Mutating a nanobody against a DUF5606 domain-containing protein

A tyrosine on a strand of the target, a DUF5606 domain-containing protein, hydrogen-bonds to the backbone of the starting nanobody's CDR3 loop. The binder's CDR2 loop covers a neighbouring stretch of strand and loop. All structures here are computed rather than measured, as is every verdict on whether a mutation strengthens, weakens or maintains binding.

Target sequence: MSLEKILSISGKPGLYVLKVQTRTGFVAESLLDGKKITVSLKSNVSLLSEISIYTYESEKPLAEIMQNIAKRENNGQTISHKEDNATLLSYFREVLPEYDEERVYASDVKKIVSWYNTLQEKGLLVADAPAVAEEDTTPTTEEVVAEKAKAPAKKAKAKKE

Starting nanobody: QVQLQESGGGLVQAGGSLRLSCAASGRTISRIVIGWFRQAPGKEREFVAAIKGTLGLTYDADSVKGRFAISRDNAKNTVYLQMNSLKPEDTAVYYCAANLGFLHVGEEKGYDYWGQGTQVTVSS

Predicted starting complex, target first:
């Protein structure tokens, strides 16, 4: 799944893309406005690729949940994070019937649907995207994203370091 | 499925230092969140610090900022809490805990697995 470089930063709206990791922190680029910020390793930051949602028997990676939502919505937008709590929880029960209702809150569902809609709008969620294969294209992202919408006739190539 | 064992607690004079260890098994610590909490007598358990994920990101409570440092040794699957400039108000049972979901990292409710605790006592 294509979430491996997507960050949520506490206290900041929206999602970010990890651009460069350094010994003392990293540079992230906002998906909302494209601006870059420097983030220290001591910031309260989460990689979406590492987030899991608790189920009664275990946990399910957020990436799989995002794929399930994409399938339900035909790769379109889903419900708004602004819906009331009962609506959000009822919706999430359809997405992940086994979710642990004692450990997953409406606020978590708000984040999940908001993140999904942001990523869908940016073309970063492709239900049938290939496994993440780093094209070694740090300075230029990646054609991986050339979602099928783009015939892979692209440029090449990514350079490797 | 995660087991946690704290060690390193004890009695120390104010201004001193102590290092707590949390040995984990069942899961690789670089793929989860390991946090430290503490509970003083008569008080609610409170968040102290956490280290998380493959990037090793850390998050410290304001009450210990600049005095405590969380770190880990992935080869030993062990997390450490270095406590410096200790004060009598740091006296508490310190708990290591694991959070597999990466949500609610600074809150007790995010953690499903807990150690038995180790006592830290700071004398004046």

Residues are numbered sequentially along each chain, not by an antibody scheme, and all mutations are in the binder.

1. What does Phe102His do in CDR3, where the phenylalanine rests against the target's Glu50 and Ile51? Predicted binding is about the same, so the starting design stays. Histidine keeps both contacts, suggesting that either flat ring serves here.

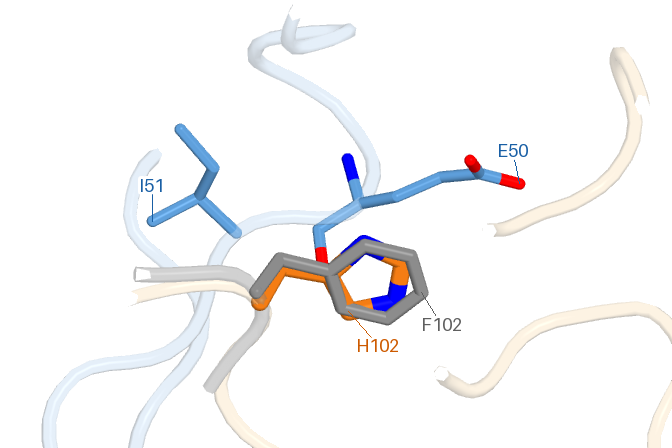
Phe102His, with the old side chain in gray, the new one in orange and the target's Glu50 and Ile51 in blue. These views use one predicted model apiece and draw its polar contacts as dashes; only those that persist from model to model count as bonds in the text.

2. How does Gly101Ala fare, at a CDR3 glycine whose backbone hydrogen-bonds to the target's Ser52 and Tyr54? It is predicted to boost binding greatly and is carried forward. Alanine keeps the Ser52 bond and nestles against both residues, its methyl group probably filling a small gap. The binder shifts, bringing its Leu103 onto target Tyr54 while its Arg27 loses a salt bridge to target Glu59.

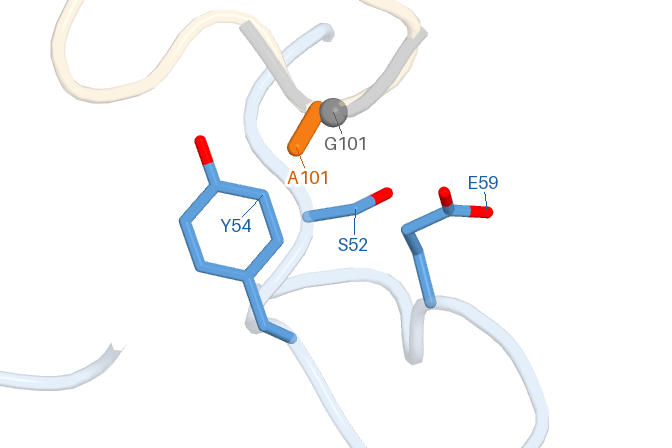
Gly101Ala with target Ser52, Tyr54 and Glu59, the old binder laid onto the new pose.

3. What follows from Leu57Asn in CDR2, where the leucine touches the target's hydrophobic Phe26, Leu41 and Val45? The predicted effect is positive, and this candidate becomes the best design so far. Asparagine stays against Leu41 and hydrogen-bonds to the target backbone at Ser43 and Val45. Satisfying those polar groups likely outweighs the lost hydrophobic contact.

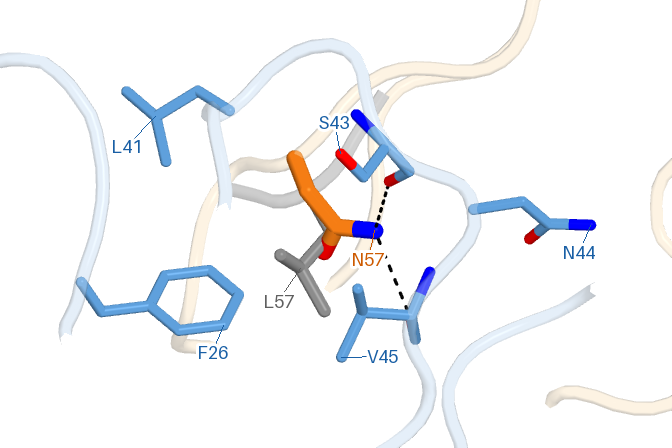
Leu57Asn among target Phe26, Leu41, Ser43, Asn44 and Val45.

4. What about Leu55Arg + Glu107Tyr + Gly110Ser? The CDR2 leucine lies on the target's Phe26 and Leu47, while in CDR3 the glutamate hydrogen-bonds to target Tyr105 and the glycine backbone to target Tyr54. The candidate is far inferior by the score. It cannot be placed reliably, so its contacts are unknown. A charge on a hydrophobic patch is a plausible cause, but no mutation is isolated.

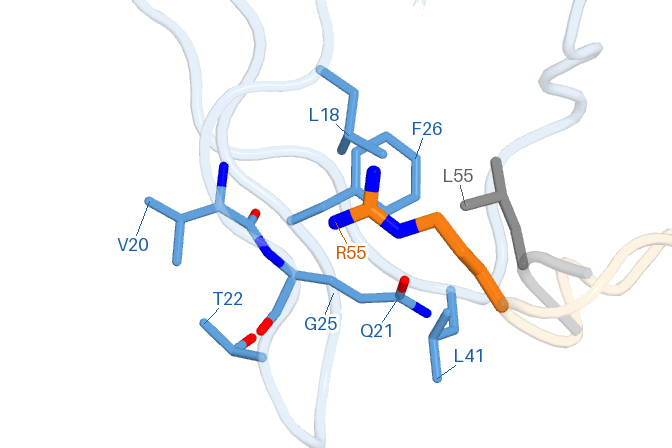
Leu55Arg, laid onto the earlier pose, near target Leu18, Gln21, Phe26 and Leu41.

5. How does CDR3 respond to Leu100Thr + Lys109Val + Gly110Pro? The leucine grazes the target's Glu50 and Glu59, the lysine hydrogen-bonds to its Glu102 and Arg103, and the glycine to its Tyr54. The set is predicted to impair binding severely. In a shifted pose, threonine bonds to Glu59, but valine finds no steady partner, and proline, which lacks a backbone NH, only brushes Tyr54 and Arg103. The lost hydrogen bonds may together explain the drop.

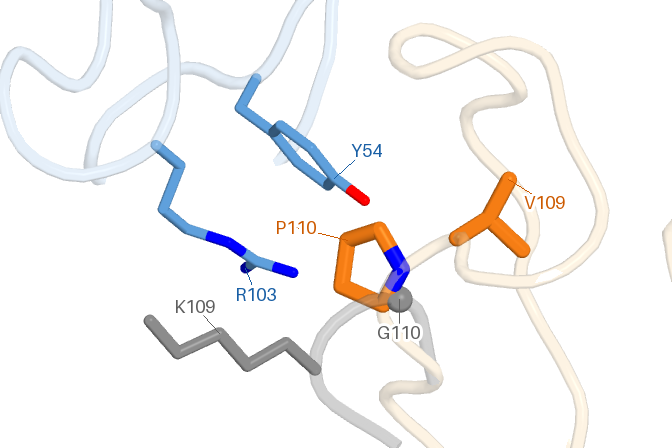
Lys109Val + Gly110Pro with target Tyr54 and Arg103, the old binder laid onto the new pose.

6. What comes of Gly56Leu + Phe102Leu + Glu107Arg? The CDR2 glycine has no steady contact, the phenylalanine meets the target's Glu50 and Ile51, and the glutamate bonds to its Tyr105. The predicted effect is strongly negative. Binder position 56 still has no partner, Leu102 reaches only Glu50, and Arg107 leans on Tyr105 without the hydrogen bond. The binder's Ala101 and Leu103 also lose packing, so a loosened CDR3 may be responsible.

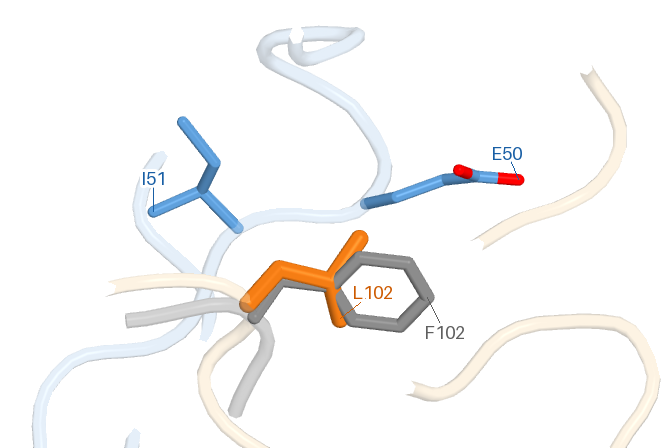
Phe102Leu beside target Glu50 and Ile51.

7. What does Gly110Leu do alone, where the glycine backbone bonds to the target's Tyr54? It is predicted to diminish binding sharply. Leucine keeps the bond and presses on target Tyr54 and Arg103, but binder Ala101 loses its packing against target Ser52, as does binder Leu103 against Tyr54. The added bulk probably unseats the rest of the loop.

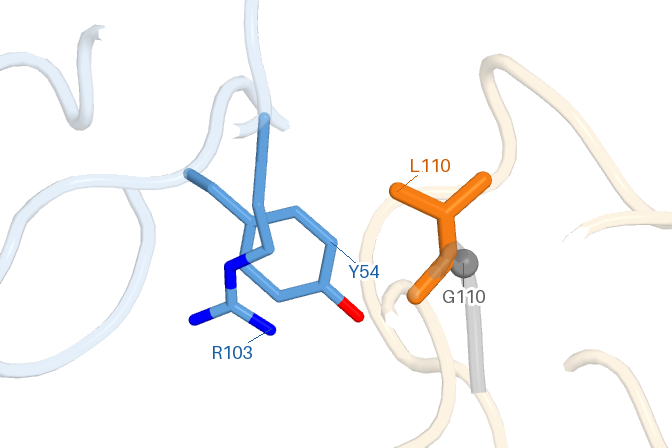
Gly110Leu beside target Tyr54 and Arg103.

8. And Leu103Tyr, at a CDR3 leucine lying across the target's Ile51, Ile53 and Tyr54? This candidate is inferior by the score. The new ring spans target Ser52, Ile53, Tyr54 and Asp108 and bonds to the Tyr54 backbone, but leaves Ile51. The binder's Ala101 and Glu107 lose packing, suggesting that the ring fits at its neighbours' expense.

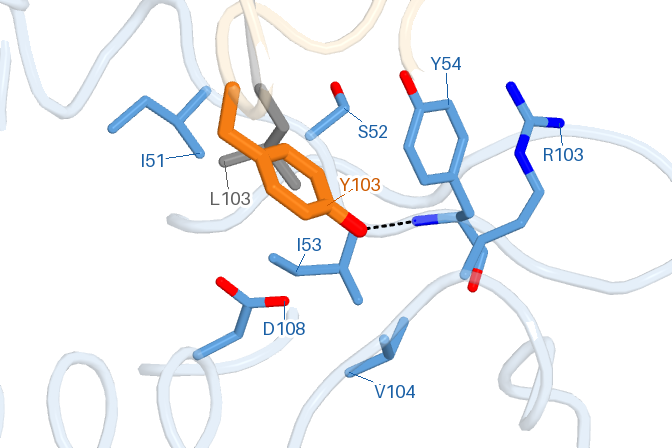
Leu103Tyr among target Ile51, Ser52, Ile53, Tyr54 and Asp108.

9. What comes of Thr54Ile + Phe102His + Gly106Tyr? The CDR2 threonine bonds to the target's Glu50 through both side chain and backbone, the phenylalanine touches Glu50 and Ile51, and the CDR3 glycine has no steady contact. The set is predicted to improve binding, and all three mutations are kept. In a shifted pose, isoleucine retains the backbone bond, it and histidine rest on Glu50, and tyrosine finds no lasting partner. Framework Asp60 gains a salt bridge to target Lys42. The gain may come from this resettling, but no single mutation can be credited.

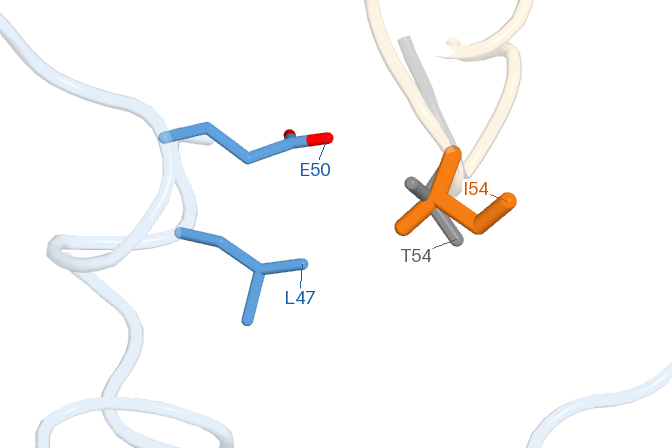
Thr54Ile beside target Leu47 and Glu50.

10. How does Lys52Trp + Tyr59Thr + His102Lys fare? In CDR2, the lysine hydrogen-bonds to the target's Val45 and Ser46 and the tyrosine to its Asn44, while the CDR3 histidine touches its Glu50. The predicted effect is strongly negative, and no dependable pose emerges. Tryptophan may be too bulky for the lysine's polar niche, though the other mutations could matter as much.

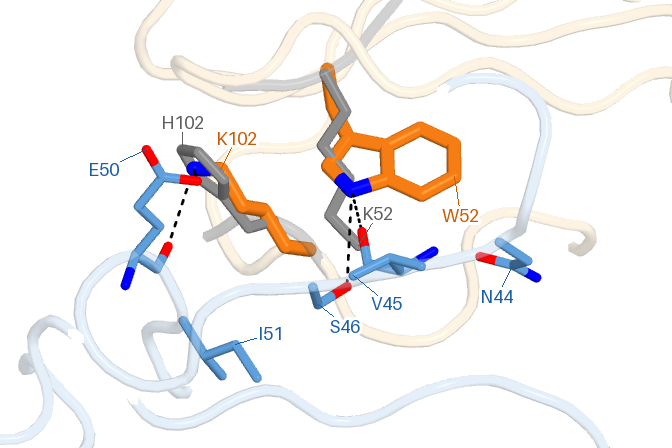
Lys52Trp + His102Lys with target Asn44, Val45, Ser46, Glu50 and Ile51.

11. What does Lys52Thr + Leu55Asn + Thr58Tyr do to CDR2? The lysine bonds to the target's Val45 and Ser46, the leucine covers its Gln21, Phe26 and Leu47, and the threonine pairs backbone to backbone with its Leu41. The candidate is predicted to diminish binding greatly. Its placement is too uncertain to read contacts from, but shortening the lysine and making the leucine polar could both weaken the loop's hold.

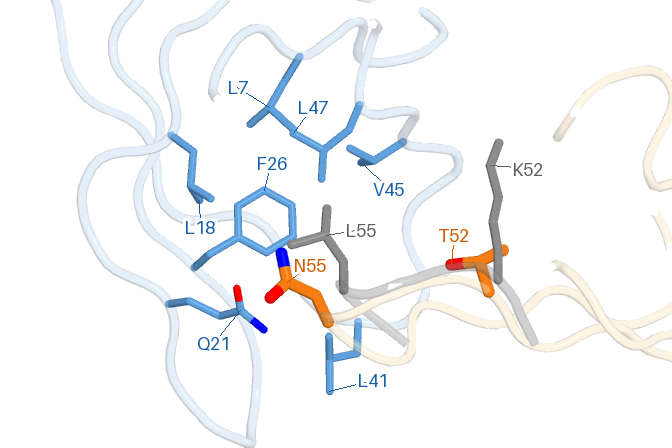
Lys52Thr + Leu55Asn, laid onto the earlier pose, near target Gln21, Phe26, Val45 and Leu47.

12. What happens with His102Arg, where the histidine sits against the target's acidic Glu50? It is predicted to impair binding. The pose shifts, and arginine touches Glu50 and bonds to its backbone, while the salt bridge to that glutamate comes from binder Arg31 instead. A compact ring seems to suit this spot better than a long, charged chain.

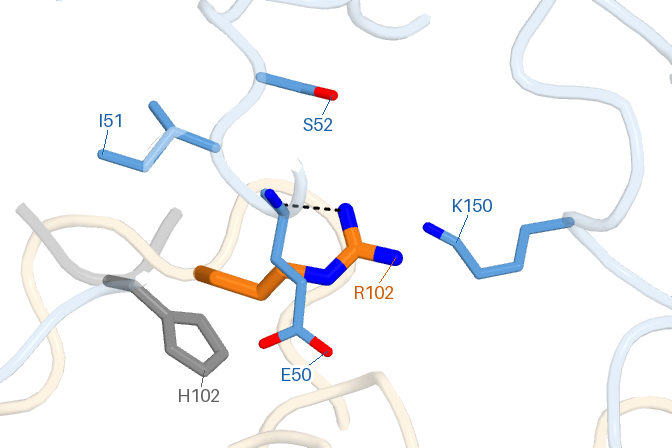
His102Arg beside target Glu50, Ile51 and Ser52.

13. What about Asn99Tyr, at a CDR3 asparagine that only skims the target's Tyr54? It is far inferior by the score to the best design so far. The new ring reaches Tyr54, but the binder moves, and its Leu103 loses both packing and a backbone bond there. The ring apparently displaces more useful contacts.

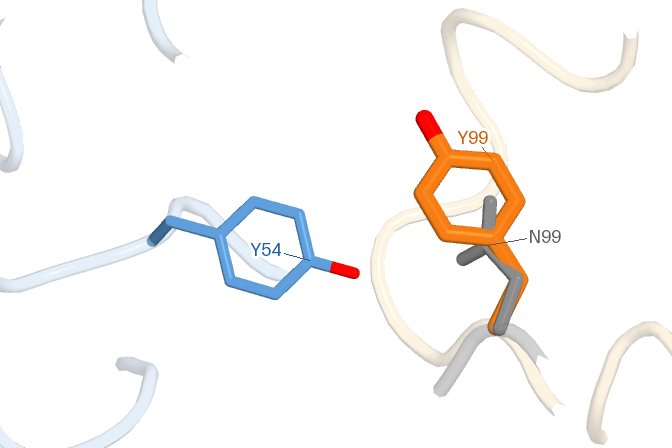
Asn99Tyr beside target Tyr54.

14. What follows from Tyr59Val, where the CDR2 tyrosine touches and hydrogen-bonds to the target's Asn44? Predicted binding is essentially unchanged, and the tyrosine stays. Valine still touches Asn44, and in the shifted pose binder Lys52 bonds to that residue, perhaps offsetting the contacts lost.

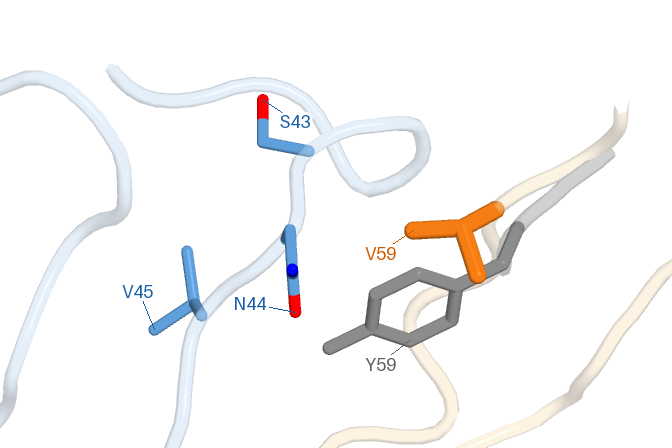
Tyr59Val beside target Ser43, Asn44 and Val45.

15. How does Gly110Ala fare, at the glycine whose backbone bonds to the target's Tyr54? The predicted effect is neutral, so the glycine stays. The pose shifts, alanine trades the bond for packing on Tyr54, and binder Leu103 and His104 no longer lie against that residue. A methyl group seems tolerable where leucine is not.

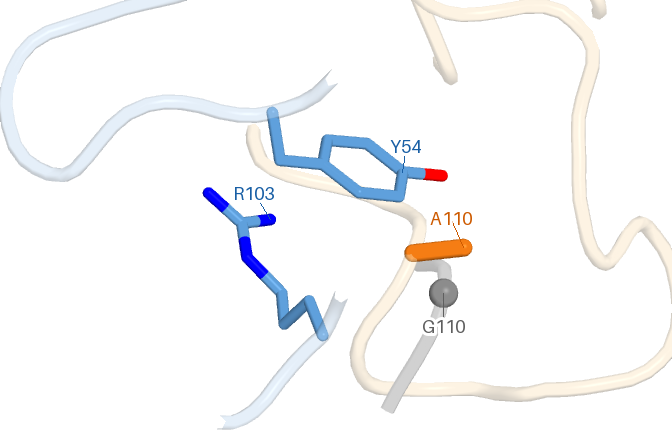
Gly110Ala beside target Tyr54 and Arg103.

16. What does His104Ile do, when this CDR3 histidine lies against the target's Tyr54 and Tyr105 and hydrogen-bonds to its Asp108 and Arg103 backbone? It is predicted to diminish binding. In a shifted pose, isoleucine touches Tyr54 and Arg103, and binder Glu107 lets go of target Tyr105. The likely cost is the hydrogen bonding that a hydrocarbon side chain cannot supply.

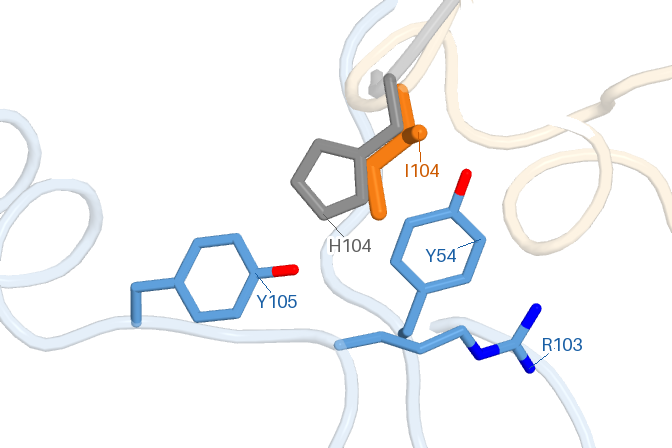
His104Ile with target Tyr54, Arg103 and Tyr105, the old binder laid onto the new pose.

The best design overall is candidate 9, carrying Thr54Ile + Leu57Asn + Gly101Ala + Phe102His + Gly106Tyr. It is far superior to the start by the score, and its interface is modelled with confidence.

Final sequence: QVQLQESGGGLVQAGGSLRLSCAASGRTISRIVIGWFRQAPGKEREFVAAIKGILGNTYDADSVKGRFAISRDNAKNTVYLQMNSLKPEDTAVYYCAANLAHLHVYEEKGYDYWGQGTQVTVSS

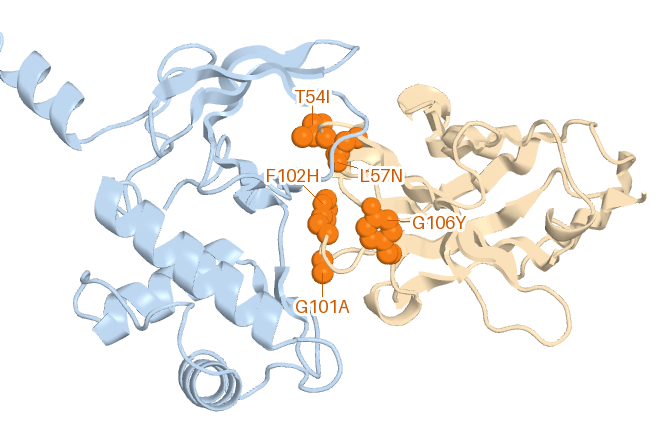
The whole final complex, with the target pale blue, the binder pale orange and the side chains that differ from the start as orange spheres.

What does this target want from a binder? The predictions favor a CDR3 fitted closely around the target's Ser52 and Tyr54. In the binder, that means alanine at 101, leucine at 103, a hydrogen-bonding histidine at 104, phenylalanine or histidine at 102, and glycine or alanine at 110.

In CDR2, they favor asparagine at 57 to bond with the target backbone, while position 59 accepts tyrosine or valine. The binder's polar Lys52 and hydrophobic Leu55 look worth keeping, as do its hydrogen-bonding Glu107 and Lys109 in CDR3, although these are only mutated in combinations.

The predictions disfavor bulk at binder positions 99 and 110, tyrosine at 103, arginine at 102 and isoleucine at 104. Around the target's Tyr54, a large new side chain tends to gain its own contacts while costing the rest of the loop its fit.